Side-chain requirements of a nanobody directed at an HD domain-containing protein

The starting design was a nanobody modelled against a largely helical surface of an HD domain-containing protein from Faecalibaculum rodentium, which it met with its framework as well as its CDR2 and CDR3 loops. None of the binders described here was made or assayed, and all structures and effects on binding are predictions.

Target sequence: MHPFLFGPGRHRPYNTDMNQSQYEALEEQILDAFAALSHPVLRREALRHTMRVIDMISLLHTDTPLWDRRTAALLHDTGKYLKNSPQHARTSAILCEQLLPEESGIAEAILHHSEKDRIHSPLAEDLKDADVLARWLDDPNRYQHPRLVTARNRLRAATIDSRSTEKQTD

Starting nanobody, numbered sequentially rather than by an antibody scheme: EVQLVESGGGLVQPGGSLTLSCAASGFTFSSYSLAWYRQAPGKKRELVAYINSRGLIIYMKSVKGRFTISRDNAKNSVYLQMNSLRAEDTAVYYCAASHETTVYRYWGQGTLVTVSS

Backbone model:
Amino acid sequence: MHPFLFGPGRHRPYNTDMNQSQYEALEEQILDAFAALSHPVLRREALRHTMRVIDMISLLHTDTPLWDRRTAALLHDTGKYLKNSPQHARTSAILCEQLLPEESGIAEAILHHSEKDRIHSPLAEDLKDADVLARWLDDPNRYQHPRLVTARNRLRAATIDSRSTEKQTD
Amino acid sequence: EVQLVESGGGLVQPGGSLTLSCAASGFTFSSYSLAWYRQAPGKKRELVAYINSRGLIIYMKSVKGRFTISRDNAKNSVYLQMNSLRAEDTAVYYCAASHETTVYRYWGQGTLVTVSS
């Protein structure tokens, strides 16, 4: 059993970060897999939610590397959409480890992203905040979450109002 | 006893082709994800190609379009067809089988592919 799937994330004096080329290769293939889902409501949810979490995690004021953040967002719900798993965070983290065996910090963030009342690595906290922000964008007048105020304060402030649901097209 | 046995590695010229095979035993093959990884000296292990029990296929960017992963559940085998081989494809290639809802993963011992004039 590899300890890095369920162990603490590794700080980066000895690992390389994800780079843009690695991210883009995964993005293309994961989004294609979501687009191929036969259930139209699930397909739409997978694409919209994932893209919104990617956007939100990219806009956070944080020290975590951009391409690690975007990768965590891209993969965080794959267990829900591609495997229909009731333990989606765990199943998503397992897929991340299989696809990216040397990126244990990303798998750790995905593993814990639903535990929003606890503190994990900086990347996990960024993913939790981005997930909350993405859900808030779906229903900004009704969505409530204890993390929401703090998460909104972490965005670059001028950007979020122009990206509200008023501009959505289906 | 779980076994994954790779075969098909060897020396090939640039532009050539090889087929790697991995024969599995000791677990319910059809319910596992299968993958090929590779590791060149001094480099981290990296995914080459992945196929799960439902047919989701993922390739690393540098091999997409040149390599094809497939599985044959009746023969408990996974394959990697490698076309248009390049010097940077030189590595030890490992077969892996991963349980889709737990951390269990089995590894083969590896097969060397050398792409050289």
């Amino acid at each position: 059993m590899h300890p890095f799937l369920f162990g603490p994330g590794r700080h980066r004096p000895y690992n390389t970060d994800m780079n843009q080329s690695q991210y883009e290769a995964l993005e293309e293939q994961i989004l294609d897999a979501f687009a191929a889902l036969s259930h139209p409501v699930l397909r739409r949810e997978a694409l919209r939610h994932t893209m919104r979490v990617i956007d939100m995690i990219s806009l956070l004021h944080t020290d975590t590397p951009l391409w690690d953040r975007r990768t965590a967002a891209l993969l965080h719900d794959t267990g829900k959409y591609l495997k229909n798993s009731p333990q989606h965070a765990r199943t998503s983290a397992i897929l991340c480890e299989q696809l990216l065996p040397e990126e244990s910090g990303i798998a750790e963030a995905i593993l814990h992203h639903s535990e929003k009342d606890r503190i994990h690595s900086p990347l996990a906290e960024d993913l939790k905040d981005a997930d909350v922000l993405a859900r808030w964008l779906d229903d900004p007048n009704r969505y409530q979450h204890p993390r929401l105020v703090t998460a909104r304060n972490r965005l670059r402030a001028a950007t979020i109002d122009s990206r509200s649901t008023e501009k959505q097209t289906d | 006893e779980v076994q994954l046995v790779e075969s098909g590695g060897g020396l090939v010229q640039p532009g050539g082709s090889l087929t790697l095979s991995c024969a599995a035993s000791g677990f319910t093959f059809s319910s596992y994800s299968l993958a090929w990884y590779r590791q060149a000296p001094g480099k981290k292990r990296e995914l080459v190609a992945y196929i799960n029990s439902r047919g989701l296929i993922i390739y690393m960017k540098s091999v997409k379009g040149r390599f094809t992963i497939s599985r044959d559940n009746a023969k408990n085998s996974v394959y990697l067809q490698m076309n248009s081989l390049r010097a940077e494809d030189t590595a030890v290639y490992y077969c892996a089988a991963s349980h889709e809802t737990t951390v269990y993963r089995y590894w083969g011992q590896g097969t060397l592919v050398t792409v050289s004039s």

The binder's Leu47, Tyr50 and Ile58 gathered around target Leu99, while its Tyr37 hydrogen-bonded to the backbone of target Gln98. CDR3 lay along the target helix that runs from Arg90 to Leu99. Each mutant was compared with its parent, the best design at that point.

The mutant carrying Thr102 to Gln, in CDR3, was predicted to bind much more tightly and became the parent. Threonine had only grazed target Arg90 and Ile94, and glutamine grazed Ile94 alone. Glutamine carries its polar group farther from the backbone, but these faint contacts did not explain so large a gain.

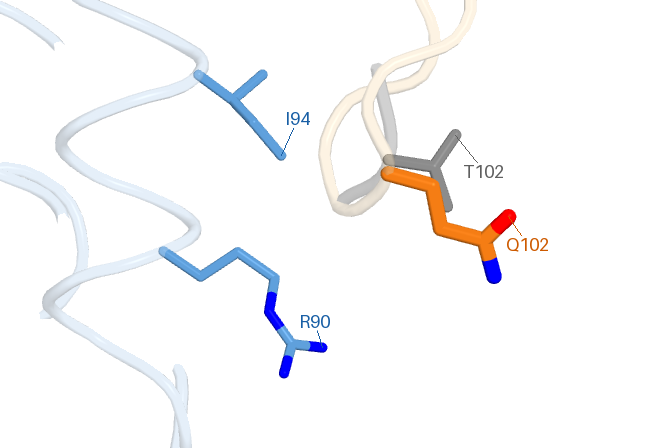
Thr102 to Gln near target Arg90 and Ile94, with the old side chain in gray, the new one in orange and target residues in blue. Throughout, dashed lines are the polar contacts of just the one model drawn; the text follows the consensus of the predictions, so the two can differ.

Changing the adjacent Thr101 to Glu left predicted binding about the same, and the parent was retained. Glutamate kept threonine's light contacts with target Arg90, Thr91 and Ile94 and also brushed Ser85, but its charge formed no salt bridge with the arginine.

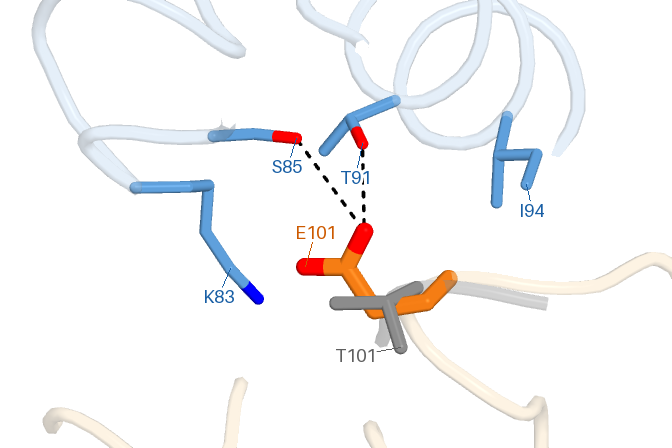
Thr101 to Glu, with target Lys83, Ser85, Thr91 and Ile94.

In CDR2, Tyr50 to Phe had a neutral predicted effect and was not kept. Removing the hydroxyl cost a hydrogen bond to target Gln98, but the ring still rested against Leu95, Gln98 and Leu99. Aromatic packing on this largely nonpolar patch therefore seemed to matter more than the bond.

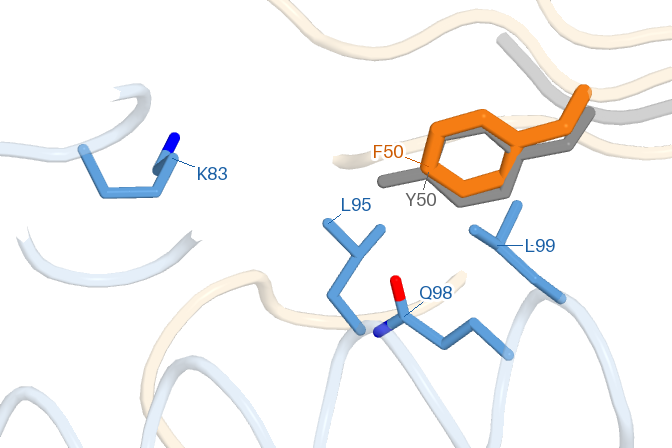
Tyr50 to Phe, with target Lys83, Leu95, Gln98 and Leu99.

For Glu100 to Asp, in CDR3, the predicted effect was strongly negative. Glutamate had formed a salt bridge with target Lys83. Aspartate kept that bridge and packed against the lysine, and binder Ser98 gained a hydrogen bond to target Gln98. The shorter side chain may have constrained the loop, but the contacts themselves did not account for the loss.

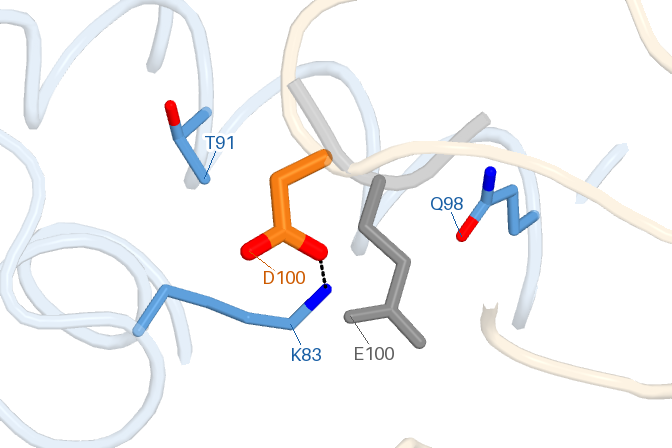
Glu100 to Asp, with target Lys83, Thr91 and Gln98.

The Glu100 to Leu mutant was predicted to bind far more weakly than the parent. It could not be placed reliably on the target, so its contacts were unknown. Leucine is similar in bulk to glutamate but has no charge to offer target Lys83.

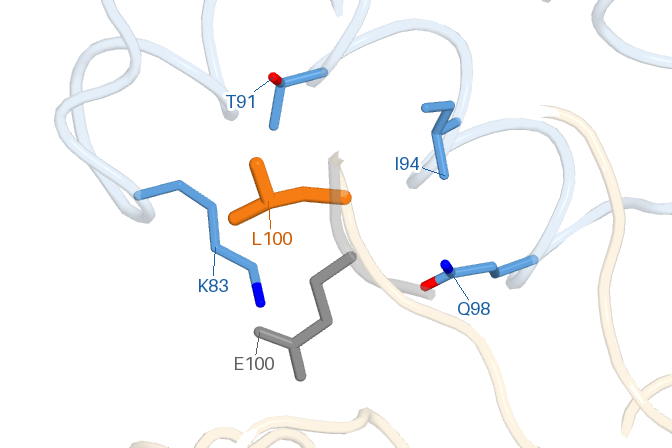
Glu100 to Leu, with target Lys83, Thr91, Ile94 and Gln98.

Mutating Glu100 to Val also had a large negative predicted effect. The nanobody shifted, leaving valine in glancing contact with target Ala33 and without the bridge to Lys83. Binder Lys44 gained a salt bridge with target Glu103, while binder Lys64 lost its packing against Gln29. The movement suggested that Glu100 helped to hold the binder in position.

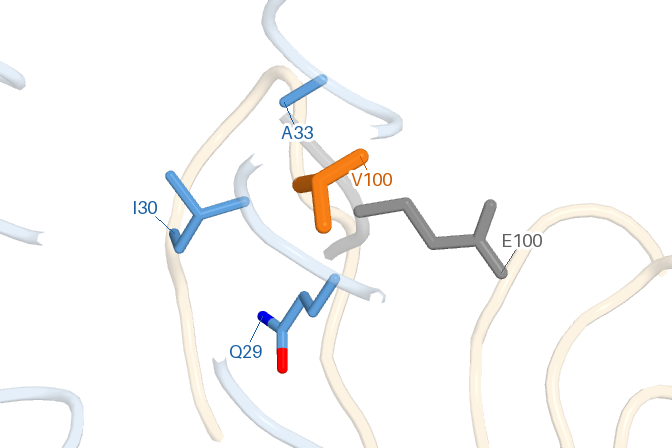
Glu100 to Val, with the parent laid onto the new pose and target Gln29, Ile30 and Ala33 drawn.

With Arg54 to Glu in CDR2, the nanobody was predicted to bind more tightly. Arginine had only skimmed target Leu82, whereas glutamate formed a salt bridge with Lys83, and binder Lys44 gained a bridge to target Glu103. Replacing a positive charge with a negative one near the target lysine was the likely benefit. This mutant, carrying Glu54 and Gln102, became the parent.

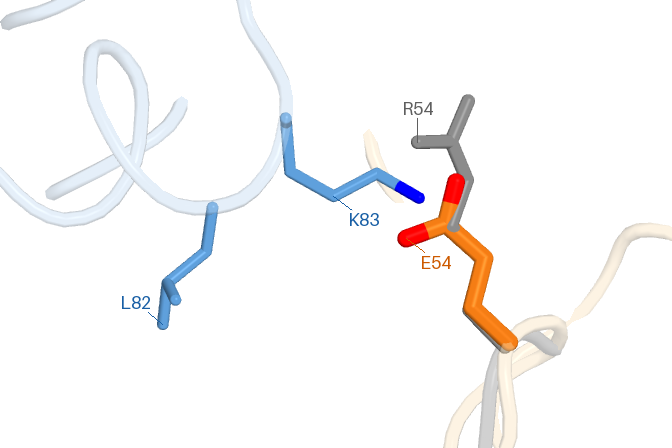
Arg54 to Glu, with target Leu82 and Lys83.

Tyr50 to Phe, repeated in this parent, made no appreciable difference to predicted binding, and tyrosine stayed. Both rings lay against target Leu95, Gln98 and Leu99, and here the tyrosine had no hydrogen bond to lose.

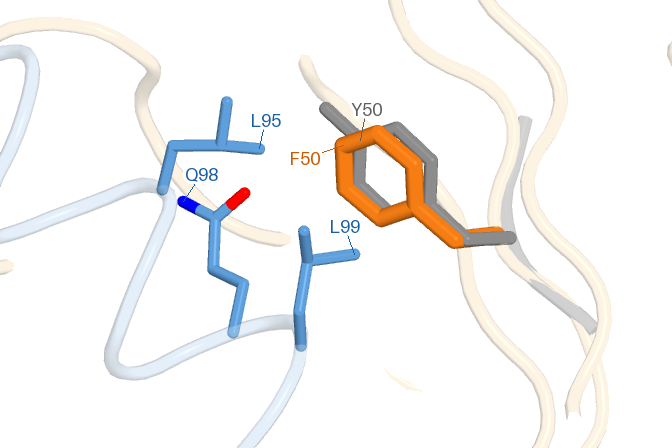
Tyr50 to Phe in the Glu54 background, with target Leu95, Gln98 and Leu99.

When Thr101 to Glu was repeated, the mutant was predicted to bind much more weakly. Threonine's marginal contacts with target Arg90, Thr91 and Ile94 gave way to a backbone hydrogen bond to Arg90, which did not explain the decline. Since the same mutation had been neutral before Glu54 was introduced, an extra acid may have been less welcome on an already more negative binder surface.

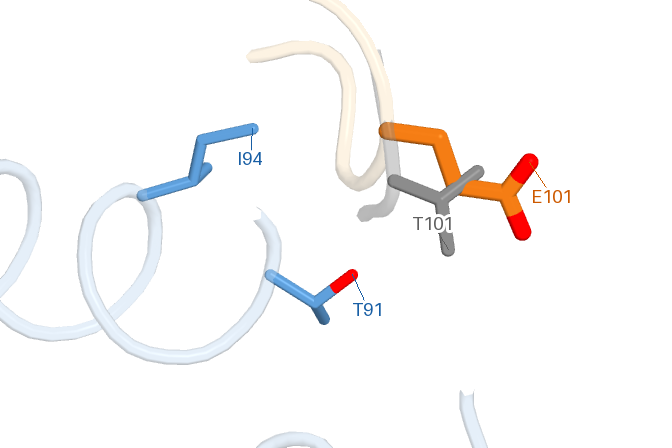
Thr101 to Glu in the Glu54 background, with target Thr91 and Ile94.

Reverting Gln102 to Thr had a strongly negative predicted effect. Both residues made only slight contact with target Arg90 and Ile94, but binder His99 lost its backbone hydrogen bond to target Gln98. Glutamine may thus have acted indirectly, through the seating of CDR3.

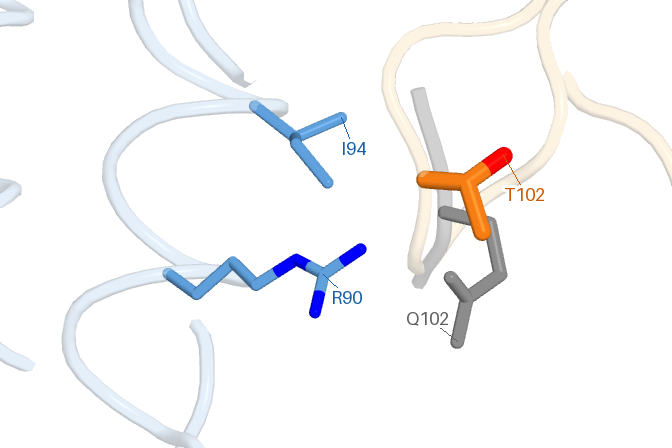
Gln102 to Thr, with target Arg90 and Ile94.

The Gln102 to Phe mutant was likewise predicted to bind far more weakly. The ring merely brushed target Arg90 and Ile94, as glutamine had, and the salt bridge between binder Lys44 and target Glu103 disappeared. The added nonpolar bulk bought no firmer packing, although the local contacts left the size of the loss unexplained.

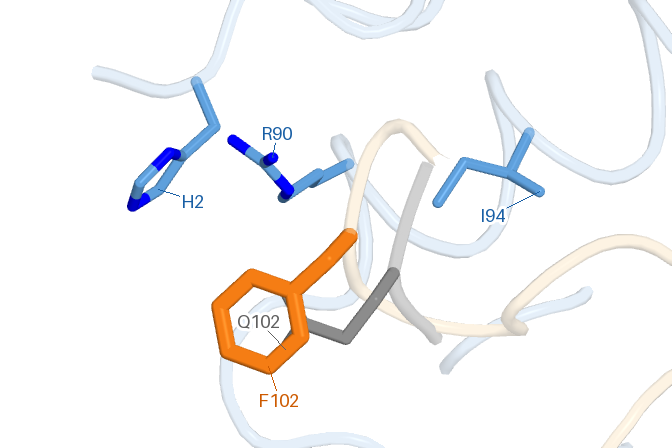
Gln102 to Phe, with target His2, Arg90 and Ile94.

For the charge reversal Glu100 to Lys, the predicted effect was large and negative. The parent's glutamate both packed against target Lys83 and formed a salt bridge with it, whereas the mutant gave no dependable model of the complex. Losing that pairing, perhaps compounded by repulsion between the lysines, was a plausible cause.

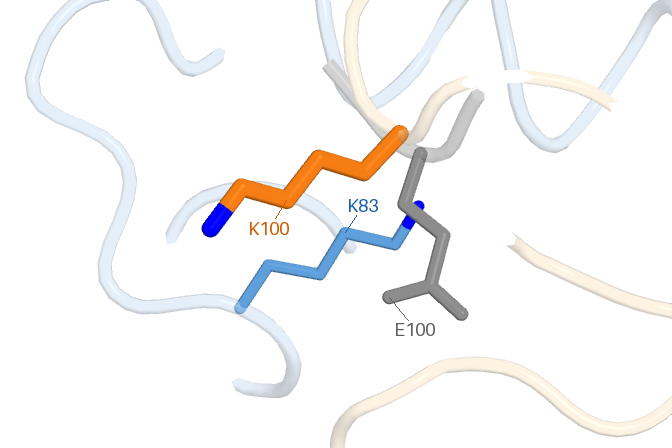
Glu100 to Lys, with target Lys83.

Glu100 to Leu, made in the current parent, again gave a mutant predicted to bind much more weakly. Its placement on the target remained uncertain. Apparently Glu54, although also a partner of target Lys83, could not stand in for Glu100.

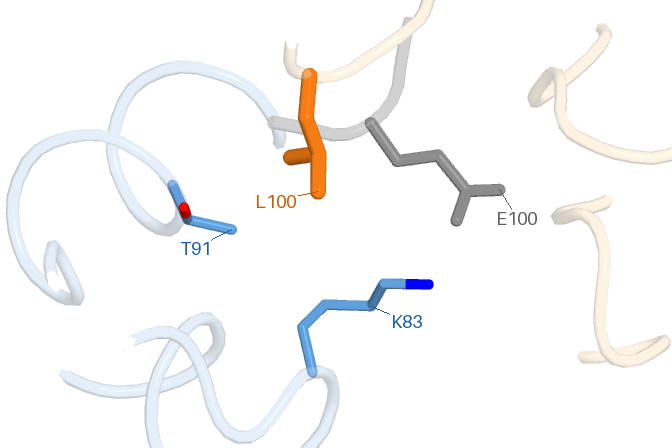
Glu100 to Leu, laid onto the earlier design's pose, with target Lys83 and Thr91.

Ser98 to Gly, in CDR3, had a positive predicted effect and was carried forward. Serine had packed against target Gln98. Glycine scarcely reached that residue, but binder Ser33, in CDR1, gained a hydrogen bond to it. Removing the side chain may have given the target glutamine room to meet this partner, or allowed the loop to relax.

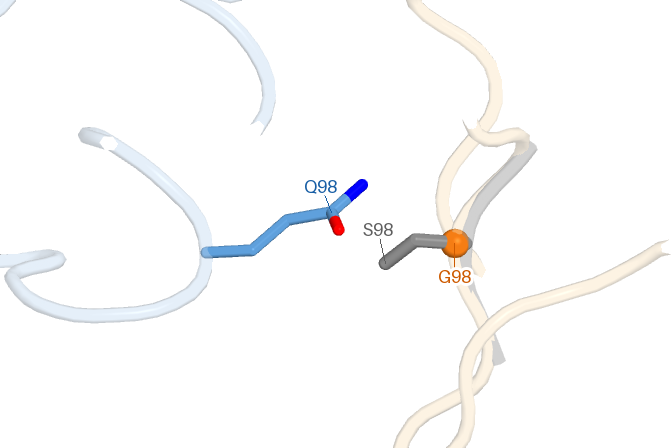
Binder Ser98 to Gly, with target Gln98.

Farther along CDR3, the Arg105 to Glu mutant was predicted to bind more weakly than the new parent. Arginine had lain against target Gln98, whereas glutamate only grazed His2, and the bond from binder Ser33 to Gln98 was lost. The long arginine probably supported the arrangement around Gln98, and an acid may also have been ill suited to the vicinity of target Glu97.

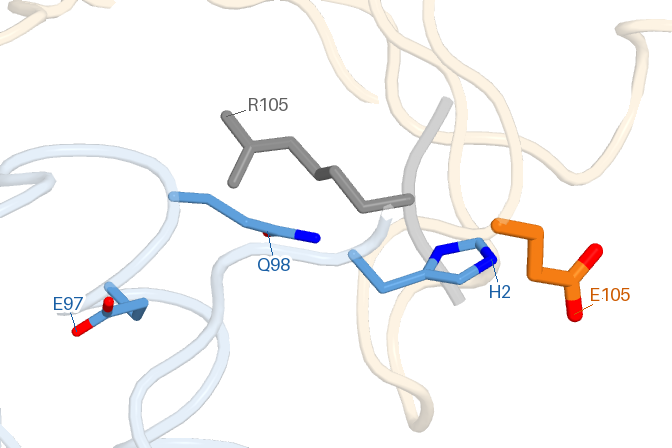
Arg105 to Glu, with target His2, Glu97 and Gln98.

The predicted effect of Glu100 to Ser was strongly negative. The packing and salt bridge with target Lys83 were replaced by faint contacts with Lys83, Thr91 and Ile94. Taken with the other substitutions here, this suggested that the position needed both the charge and the reach of glutamate.

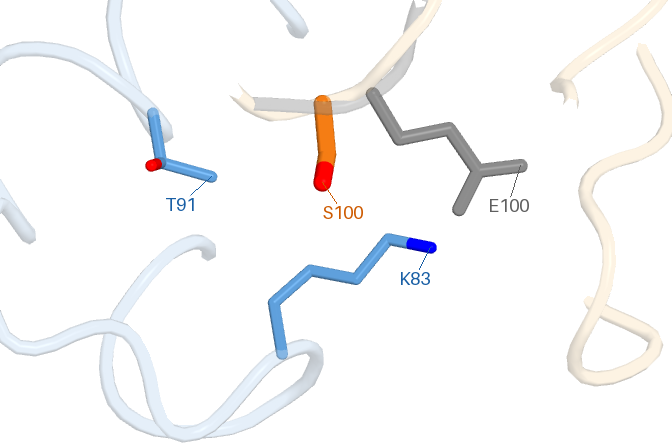
Glu100 to Ser, with target Lys83 and Thr91.

The best design combined Arg54 to Glu, Ser98 to Gly and Thr102 to Gln, and was predicted to bind much more tightly than the starting nanobody. Its interface was modelled with confidence, and in that model binder Gln102 hydrogen-bonded to target Arg90.

Final sequence: EVQLVESGGGLVQPGGSLTLSCAASGFTFSSYSLAWYRQAPGKKRELVAYINSEGLIIYMKSVKGRFTISRDNAKNSVYLQMNSLRAEDTAVYYCAAGHETQVYRYWGQGTLVTVSS

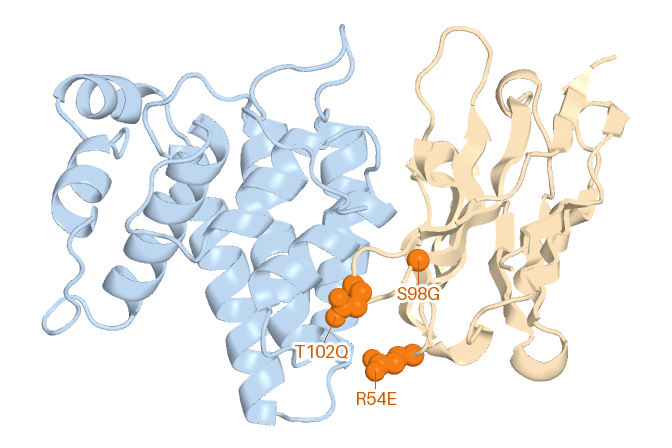
The whole final complex, with the target in pale blue, the binder in pale orange and the mutated positions 54, 98 and 102 as orange spheres.

Overall, the predictions favored a binder that met target Lys83 with glutamates at positions 100 and 54 and placed glutamine at 102, near Arg90. Around target Gln98 they favored glycine at binder position 98 and arginine at 105, with hydrogen bonds from Ser33, Tyr37 and the backbone of His99. Either tyrosine or phenylalanine at 50 suited target Leu95 and Leu99, alongside binder Leu47 and Ile58, which were never varied. The predictions disfavored every replacement tried for Glu100, even aspartate, as well as threonine or phenylalanine at 102. Nor did they reward negative charge in general: an added glutamate helped where it paired with Lys83, but was unfavorable at 105 and, once Glu54 was present, at 101.